User: The target is protein VraC from Mammaliicoccus: MQHYLEDGIEIIDVIFNKEDVEAYKKILPIKKNNCAVPVLYLASLWPEFSIFERFLEKEIYLKETSVEQYKAIDVDTIYKAELKNEKIKKVKSFTIYEFSLTITSGDNIYTRLKQTFVGK

The starting design is a 71-residue minibinder: MRLIKKFEKDGYLVAFVKDDDGEYYVAFNQNFKTDDPGAFDKQKAEENIELPSDEELERIADKLIEFFKSR

Modelled complex:
């Protein structure tokens, strides 16, 4: 897996294995989901990124997650996953972090997951 | 959104939430803490689950945690 680290941006290659995705889907009692790769499955990519270890060293609390899905993500297909540190803001004794995780292939954006954290 | 049940185990968080329309969702994060139901807003792609009993919720959470630990 290649990693590109520049000013809070990290990009990796990802493939969502069909058998793994199907096993995940069997665990959840999902009534309606014809998407090949469920959006919640994408949130599990955090450990693939090197910044994840830095977050484990801090007392960090997830405050908000939002998702914009533009195109369905297919299994067994290569994508780029970009984790970008969009914002760091200090408010008194707290720091607010905003990250976006974006799934792309070529010029196409498939899904963007934004997560806001609060840390001391 | 309203938090129904939360399981924290082995550095994983599994949460079951209900939105304002009465639909149930499962939210999963690795190694992040939260007790704020707003943290799971906009995860509707896994929406429309049938809410099982509390015992079933714990089994689902355990299976999810084991799944991601084995990856």
């Amino acid at each position: 897996m290649q990693h590109y680290l520049e000013d809070g941006i990290e990009i990796i290659d990802v493939i969502f294995n069909k058998e793994d995705v199907e096993a995940y889907k069997k665990i959840l009692p999902i009534k309606k989901n014809n998407c090949a790769v469920p959006v919640l499955y994408l949130a599990s990519l955090w450990p693939e990124f090197s910044i994840f270890e830095r977050f484990l060293e801090k007392e960090i609390y997830l405050k908000e997650t939002s998702v914009e899905q533009y195109k369905a993500i297919d299994v067994d297909t290569i994508y780029k996953a970009e984790l970008k540190n969009e914002k760091i803001k200090k408010v008194k004794s707290f720091t607010i972090y905003e990250f976006s995780l974006t799934i792309t292939s070529g010029d196409n954006i498939y899904t963007r997951l934004k997560q806001t954290f609060v840390g001391k | 959104m309203r938090l129904i049940k939360k399981f924290e185990k082995d550095g994983y968080l599994v949460a079951f939430v209900k939105d304002d329309d009465g639909e149930y969702y499962v939210a999963f994060n690795q190694n992040f803490k939260t007790d704020d139901p707003g943290a799971f807003d906009k995860q509707k792609a896994e929406e429309n689950i049938e809410l099982p009993s509390d015992e079933e919720l714990e089994r689902i959470a355990d299976k999810l945690i084991e799944f991601f630990k084995s990856r």

What is the site like?

Advisor: It spans target helices carrying Y24, I27, L40, A43 and F52, a loop from L28 to K31, and strands that include I60 to T65 and L113. Every structure and outcome here is computed, with nothing measured in a lab.

User: The start is our first working design. If its K33->H variant were built, would it bind better?

Advisor: Probably not; they are predicted to be about even. Neither settles into a reliable pose, so contacts cannot explain this loop mutation, and it is left out.

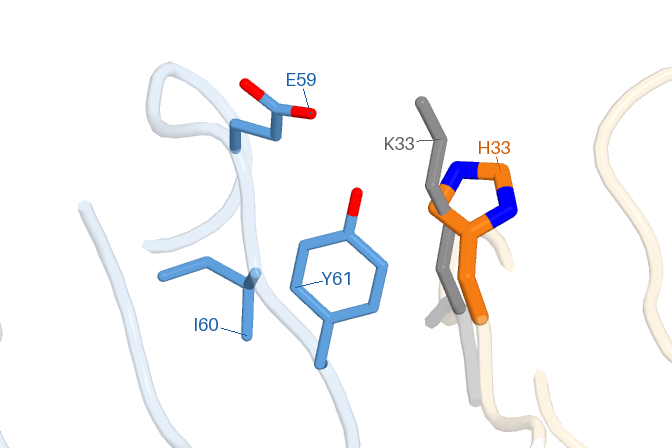
Binder K33->H near target E59, I60 and Y61, with the old side chain gray, the new one orange and target residues blue. The close-ups each come from a single predicted structure, whose polar contacts are dashed; a bond that most other predictions lack is treated as absent in the text.

User: Claim: F67->I, in the binder's helix, improves predicted binding. Agree or disagree?

Advisor: Disagree; it is predicted to bind worse. There is still no dependable pose to show why. F67 stays.

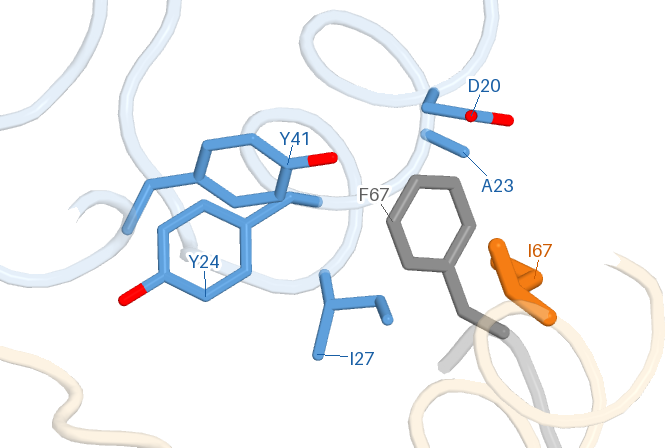
Binder F67->I near target Y24, I27 and Y41.

User: What is your estimate: does D41->L strengthen, weaken or preserve binding?

Advisor: It strengthens predicted binding greatly and joins the working design. The binder now has a well-defined pose, with its loop residue L41 against target L40, A43, T65 and L113. This largely nonpolar patch probably welcomes leucine, whereas burying a charged aspartate would be costly.

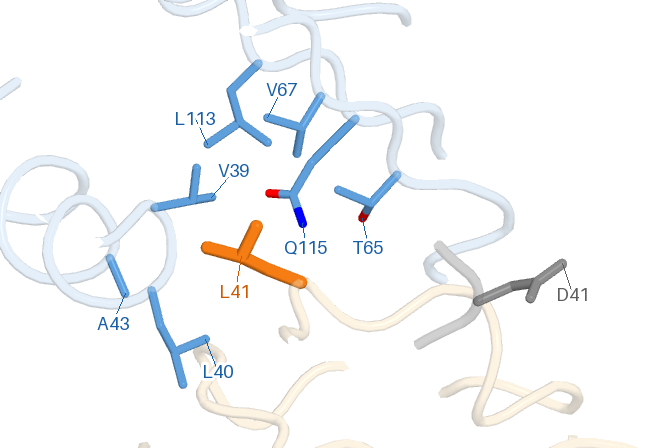
Binder D41->L near target L40, A43, T65 and L113, with the old binder laid onto the new pose.

User: Would an F40->M variant beat that working design?

Advisor: Most likely, yes, by the prediction, so it is kept. Both loop residues only graze target L62 and T65. Elsewhere, binder N31, F32 and F67 gain target F52, W46 and A23 respectively, while binder F32 leaves target L62 and binder A39 leaves target E64. Flexible methionine may let the interface settle differently.

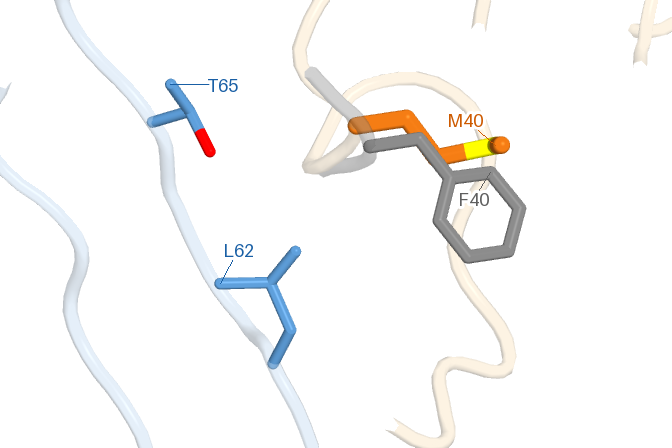
Binder F40->M beside target L62 and T65.

User: Claim: Q30->L makes a better binder. Agree?

Advisor: Disagree; predicted binding is far worse. The binder's strand residue Q30 brushes target A43, S44, P47 and F52, and with leucine the pose becomes uncertain. Such light contacts do not explain so large a loss.

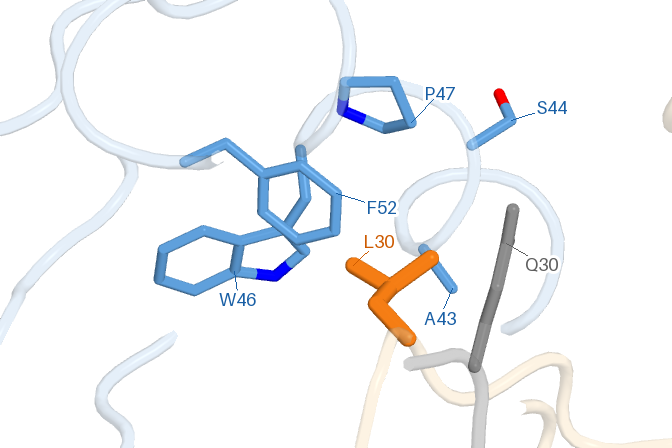
Binder Q30->L, laid onto the earlier pose, near target A43, S44, P47 and F52.

User: Do K33->W and A45->L together strengthen, weaken or preserve binding?

Advisor: They strengthen it, as modelled, and both loop mutations carry forward. Binder W33, like the lysine, lies against target Y61 and shares a backbone hydrogen bond with target L62. Binder L45 rests on target P29, where alanine only skimmed P29 to K31. Binder V26, F68 and R71 gain target L28, A43 and S44 respectively, while binder F16 and V26 lose other target loop contacts. Added nonpolar surface may help, but neither mutation can be credited alone.

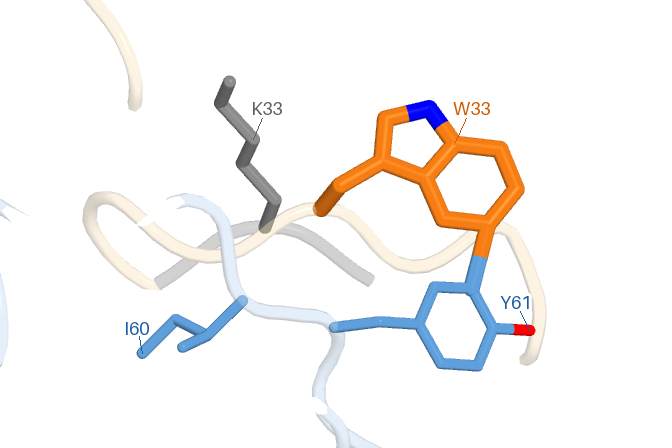
Binder K33->W beside target I60 and Y61.

User: If built, would Q43->Y outdo the working design?

Advisor: Probably not; it is predicted to fall far short. The binder's strand residue Q43 touches target I30 and L40 and hydrogen bonds to the backbone of target V39 and L40. Tyrosine adds contact with target P38 and V39 but loses those bonds, which seem to matter more.

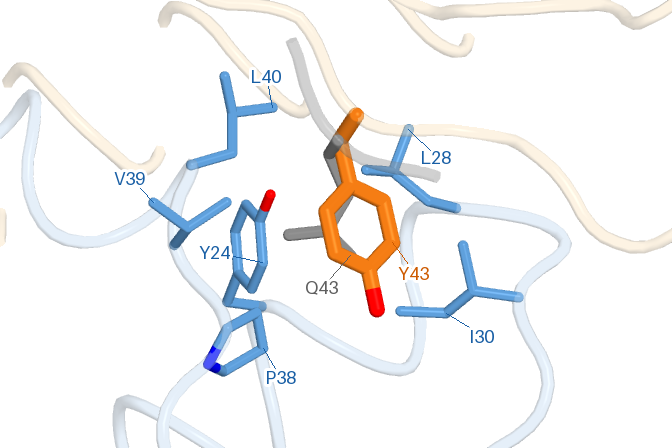
Binder Q43->Y among target I30, P38, V39 and L40.

User: Claim: L45->Q improves binding. Agree or disagree?

Advisor: Disagree; computed binding is much weaker. Binder L45 sits on target P29, and glutamine leaves no trustworthy pose. A polar amide is probably a poor partner for the nonpolar proline ring.

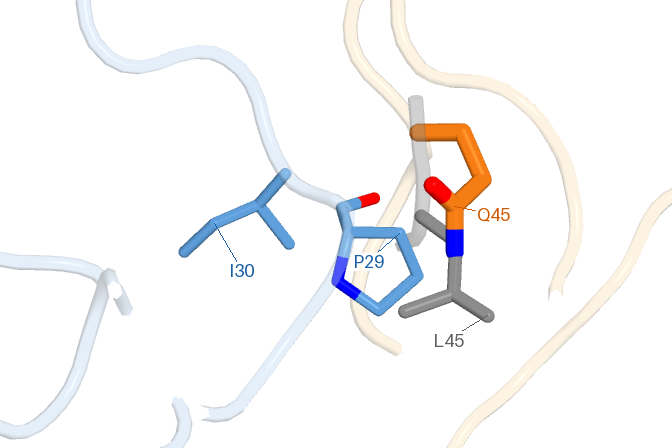
Binder L45->Q, laid onto the earlier pose, beside target P29 and I30.

User: What is your estimate for F68->I?

Advisor: It weakens predicted binding sharply. From the binder's helix, F68 contacts target Y24, L40, A43 and S44, while isoleucine scarcely reaches S44. Binder T34, I49 and L64 also lose contacts. The broad ring apparently fills space that a smaller, branched side chain cannot.

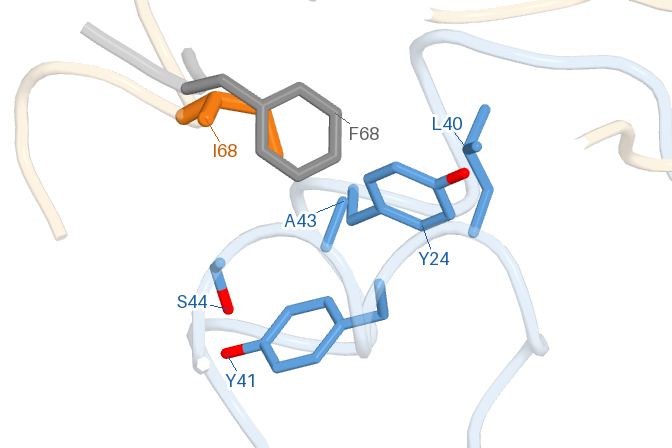
Binder F68->I among target Y24, L40, A43 and S44.

User: Would L41->V beat the working design?

Advisor: Probably not; it is expected to bind worse. Valine keeps target L40 and L113 but loses A43 and T65, and binder F28 and L64 lose contacts too. This patch seems to need leucine's reach as well as its hydrophobicity.

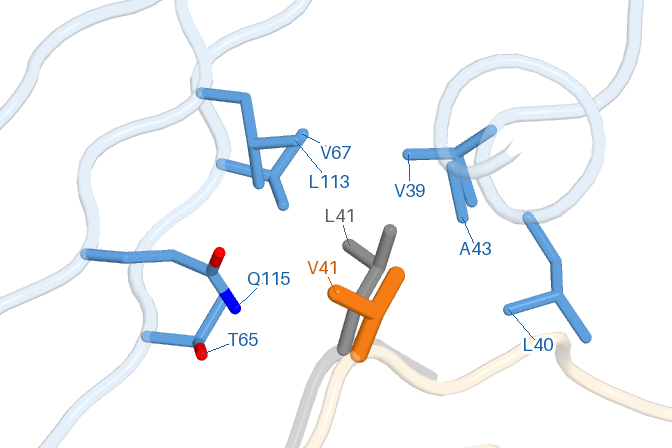
Binder L41->V near target L40, A43, T65 and L113.

User: Claim: M40->E with I49->V is an improvement. Agree?

Advisor: Disagree; the pair is predicted to bind far worse. Binder M40 lightly touches target L62 and T65, and binder I49 meets target P29, but the variant has no reliable pose. The new charge, the shorter side chain or both could be responsible.

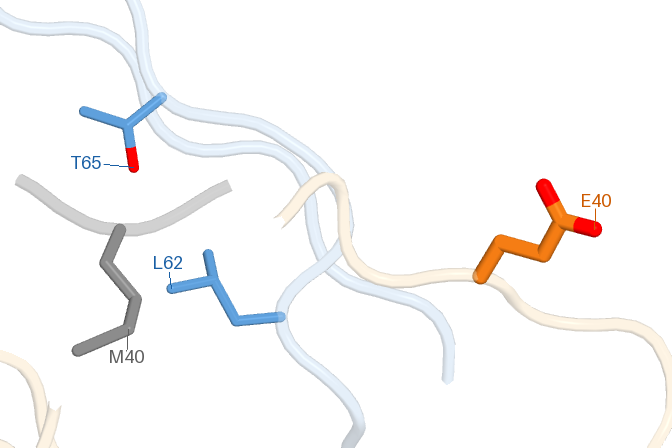
Binder M40->E, laid onto the earlier pose, near target L62 and T65.

User: Do T34->L and K63->Y strengthen, weaken or preserve binding?

Advisor: They weaken it greatly, by the prediction. In the binder's loop, L34 still touches target L62 but lacks threonine's hydrogen bond to its backbone. In the binder's helix, Y63 meets target I27 as lysine does, while binder F67 loses I27. Either loss could matter, and this step cannot separate them.

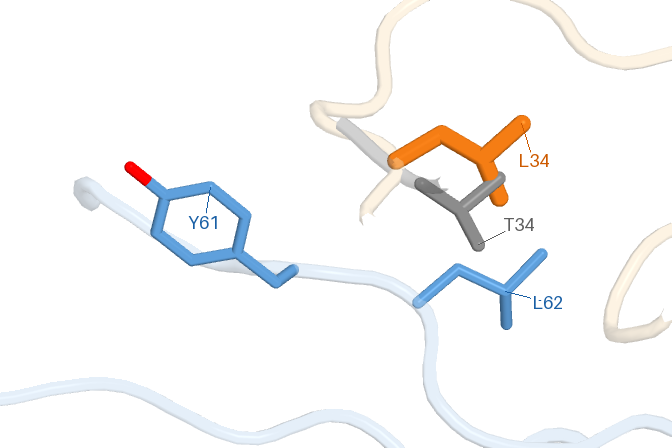
Binder T34->L beside target Y61 and L62.

User: Would a variant with V26->I and L45->I bind better?

Advisor: Probably not; it is modelled as falling short. Binder position 26, on a strand, still meets target L28, and position 45 still meets target P29, though binder L64 loses target I27. The contacts do not clearly implicate either mutation.

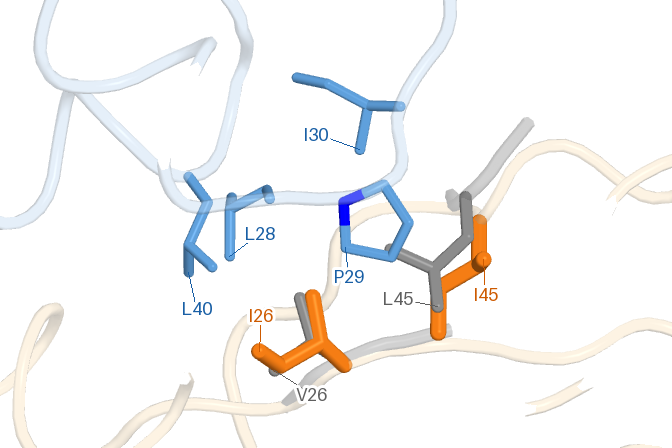
Binder V26->I and L45->I near target L28, P29, I30 and L40.

User: Claim: P52->Y improves on the working design. Agree or disagree?

Advisor: Agree; it is predicted to bind better and is kept. The binder's loop proline has no lasting target contact, while tyrosine grazes target P29. Binder T34 now touches target Y61 and hydrogen bonds to it instead of to target L62, and binder L45 gains target L28. Binder F28 and I49 lose target A43 and P29 respectively. The benefit may be indirect, through a shift in the loops.

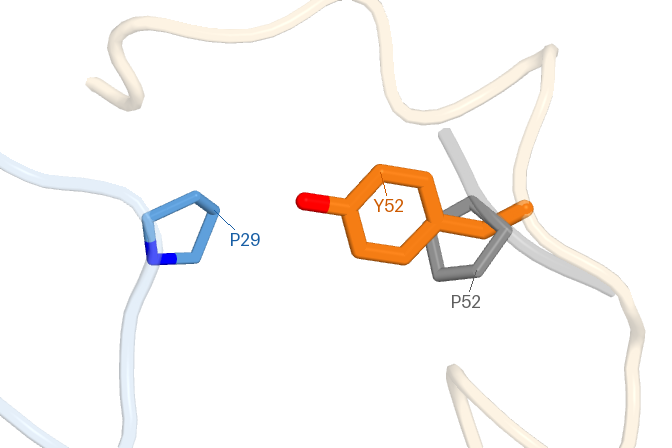
Binder P52->Y near target P29.

User: What is your estimate for A39->E with K63->W?

Advisor: Together they weaken computed binding greatly. The binder's loop residue A39 nestles against target L62 and K63. Glutamate keeps the backbone pairing with target T65 but lies against target E64, where like charges probably repel. Binder W63 retains target I27, while binder W33 trades target F52, I60 and L62 for Y61, and binder N29 and N31 pick up target L62. Neither mutation is tested alone.

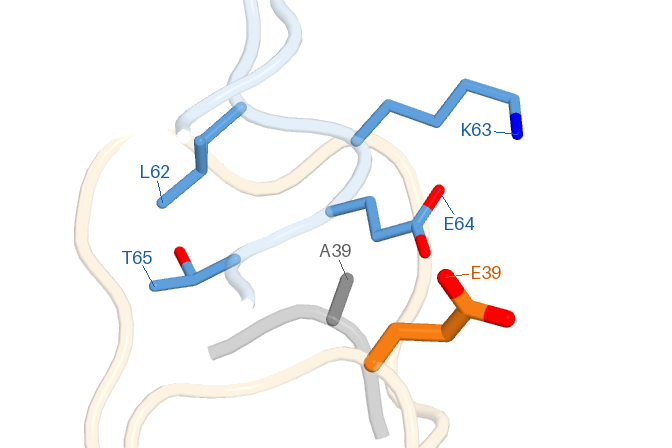
Binder A39->E beside target L62, K63, E64 and T65.

User: If built, would Q43->I beat the working design?

Advisor: Probably not; it is predicted to trail far behind. Isoleucine keeps glutamine's contacts with target I30 and L40 but cannot hydrogen bond to the backbone of target V39 and L40, a likely cause. Binder T34 also loses its bond to target Y61, and binder F68 loses target L40.

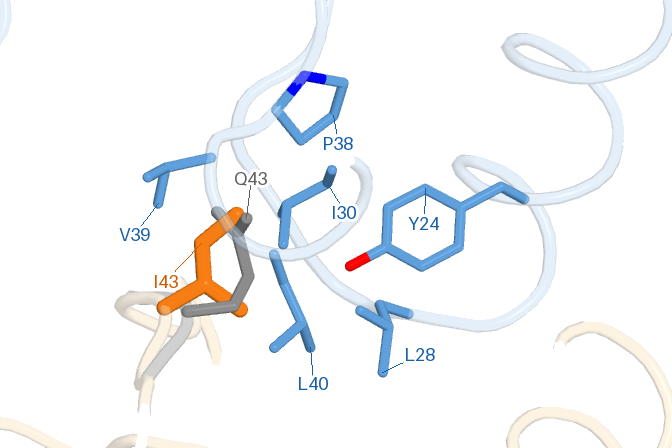
Binder Q43->I near target I30, V39 and L40.

User: Claim: Q43->Y helps now that the binder carries Y52. Agree?

Advisor: Disagree; predicted binding is again far worse. Tyrosine covers target I30, P38, V39 and L40 without glutamine's hydrogen bonds, and binder F68 loses target L40. Extra bulk seems a poor substitute for satisfying the backbone's polar groups.

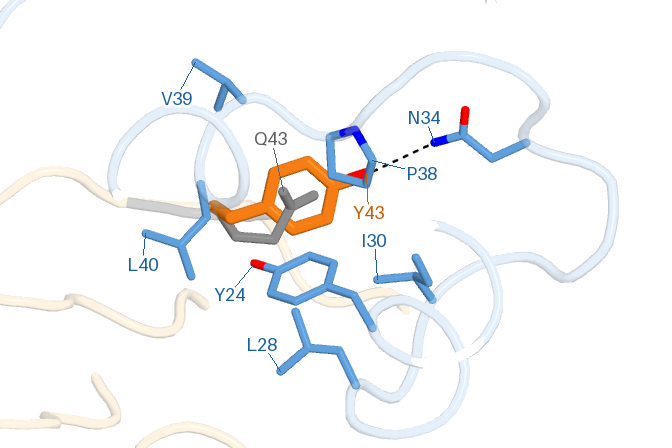
Binder Q43->Y near target I30, N34, P38, V39 and L40.

User: Which design ranks best overall?

Advisor: The one carrying K33->W, F40->M, D41->L, A45->L and P52->Y, which has a confidently modelled interface and is predicted to bind far better than the start: MRLIKKFEKDGYLVAFVKDDDGEYYVAFNQNFWTDDPGAMLKQKLEENIELYSDEELERIADKLIEFFKSR

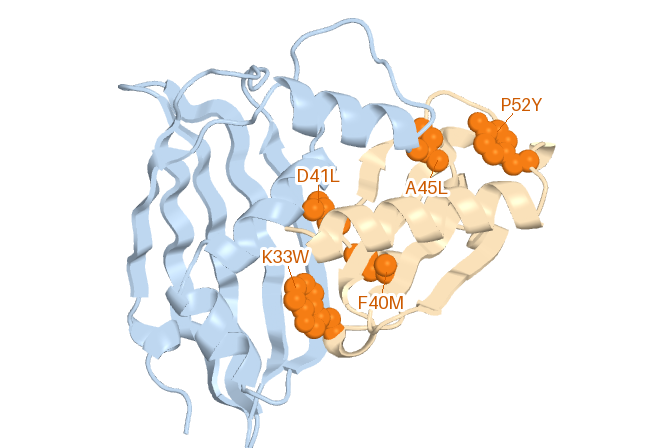
The final complex, with the target pale blue, the binder pale orange and side chains that differ from the start as orange spheres.

User: What does this target want from a binder?

Advisor: The predictions favor well-fitted nonpolar side chains: leucine at binder position 41 for target L40, A43, T65 and L113, phenylalanines at binder 67 and 68 around target Y24, and leucine at binder 45 on target L28 and P29. In the final model, binder W33 lies among target F52, L56, I60, L62 and F117, though its contribution is never isolated. Binder M40 and Y52 are favored despite little direct contact.

They also favor specific hydrogen bonds, most clearly from binder Q43 to the backbone of target V39 and L40, and probably from binder T34. The backbones of binder W33 and A39 pair with target L62 and T65.

The predictions argue against replacing binder Q30 or Q43 with hydrophobic residues, shrinking binder positions 41, 67 or 68, or making 41 or 45 polar. More tentatively, since the evidence comes from paired mutations, they disfavor negative charge at binder 39 or 40, beside the target strand bearing E64.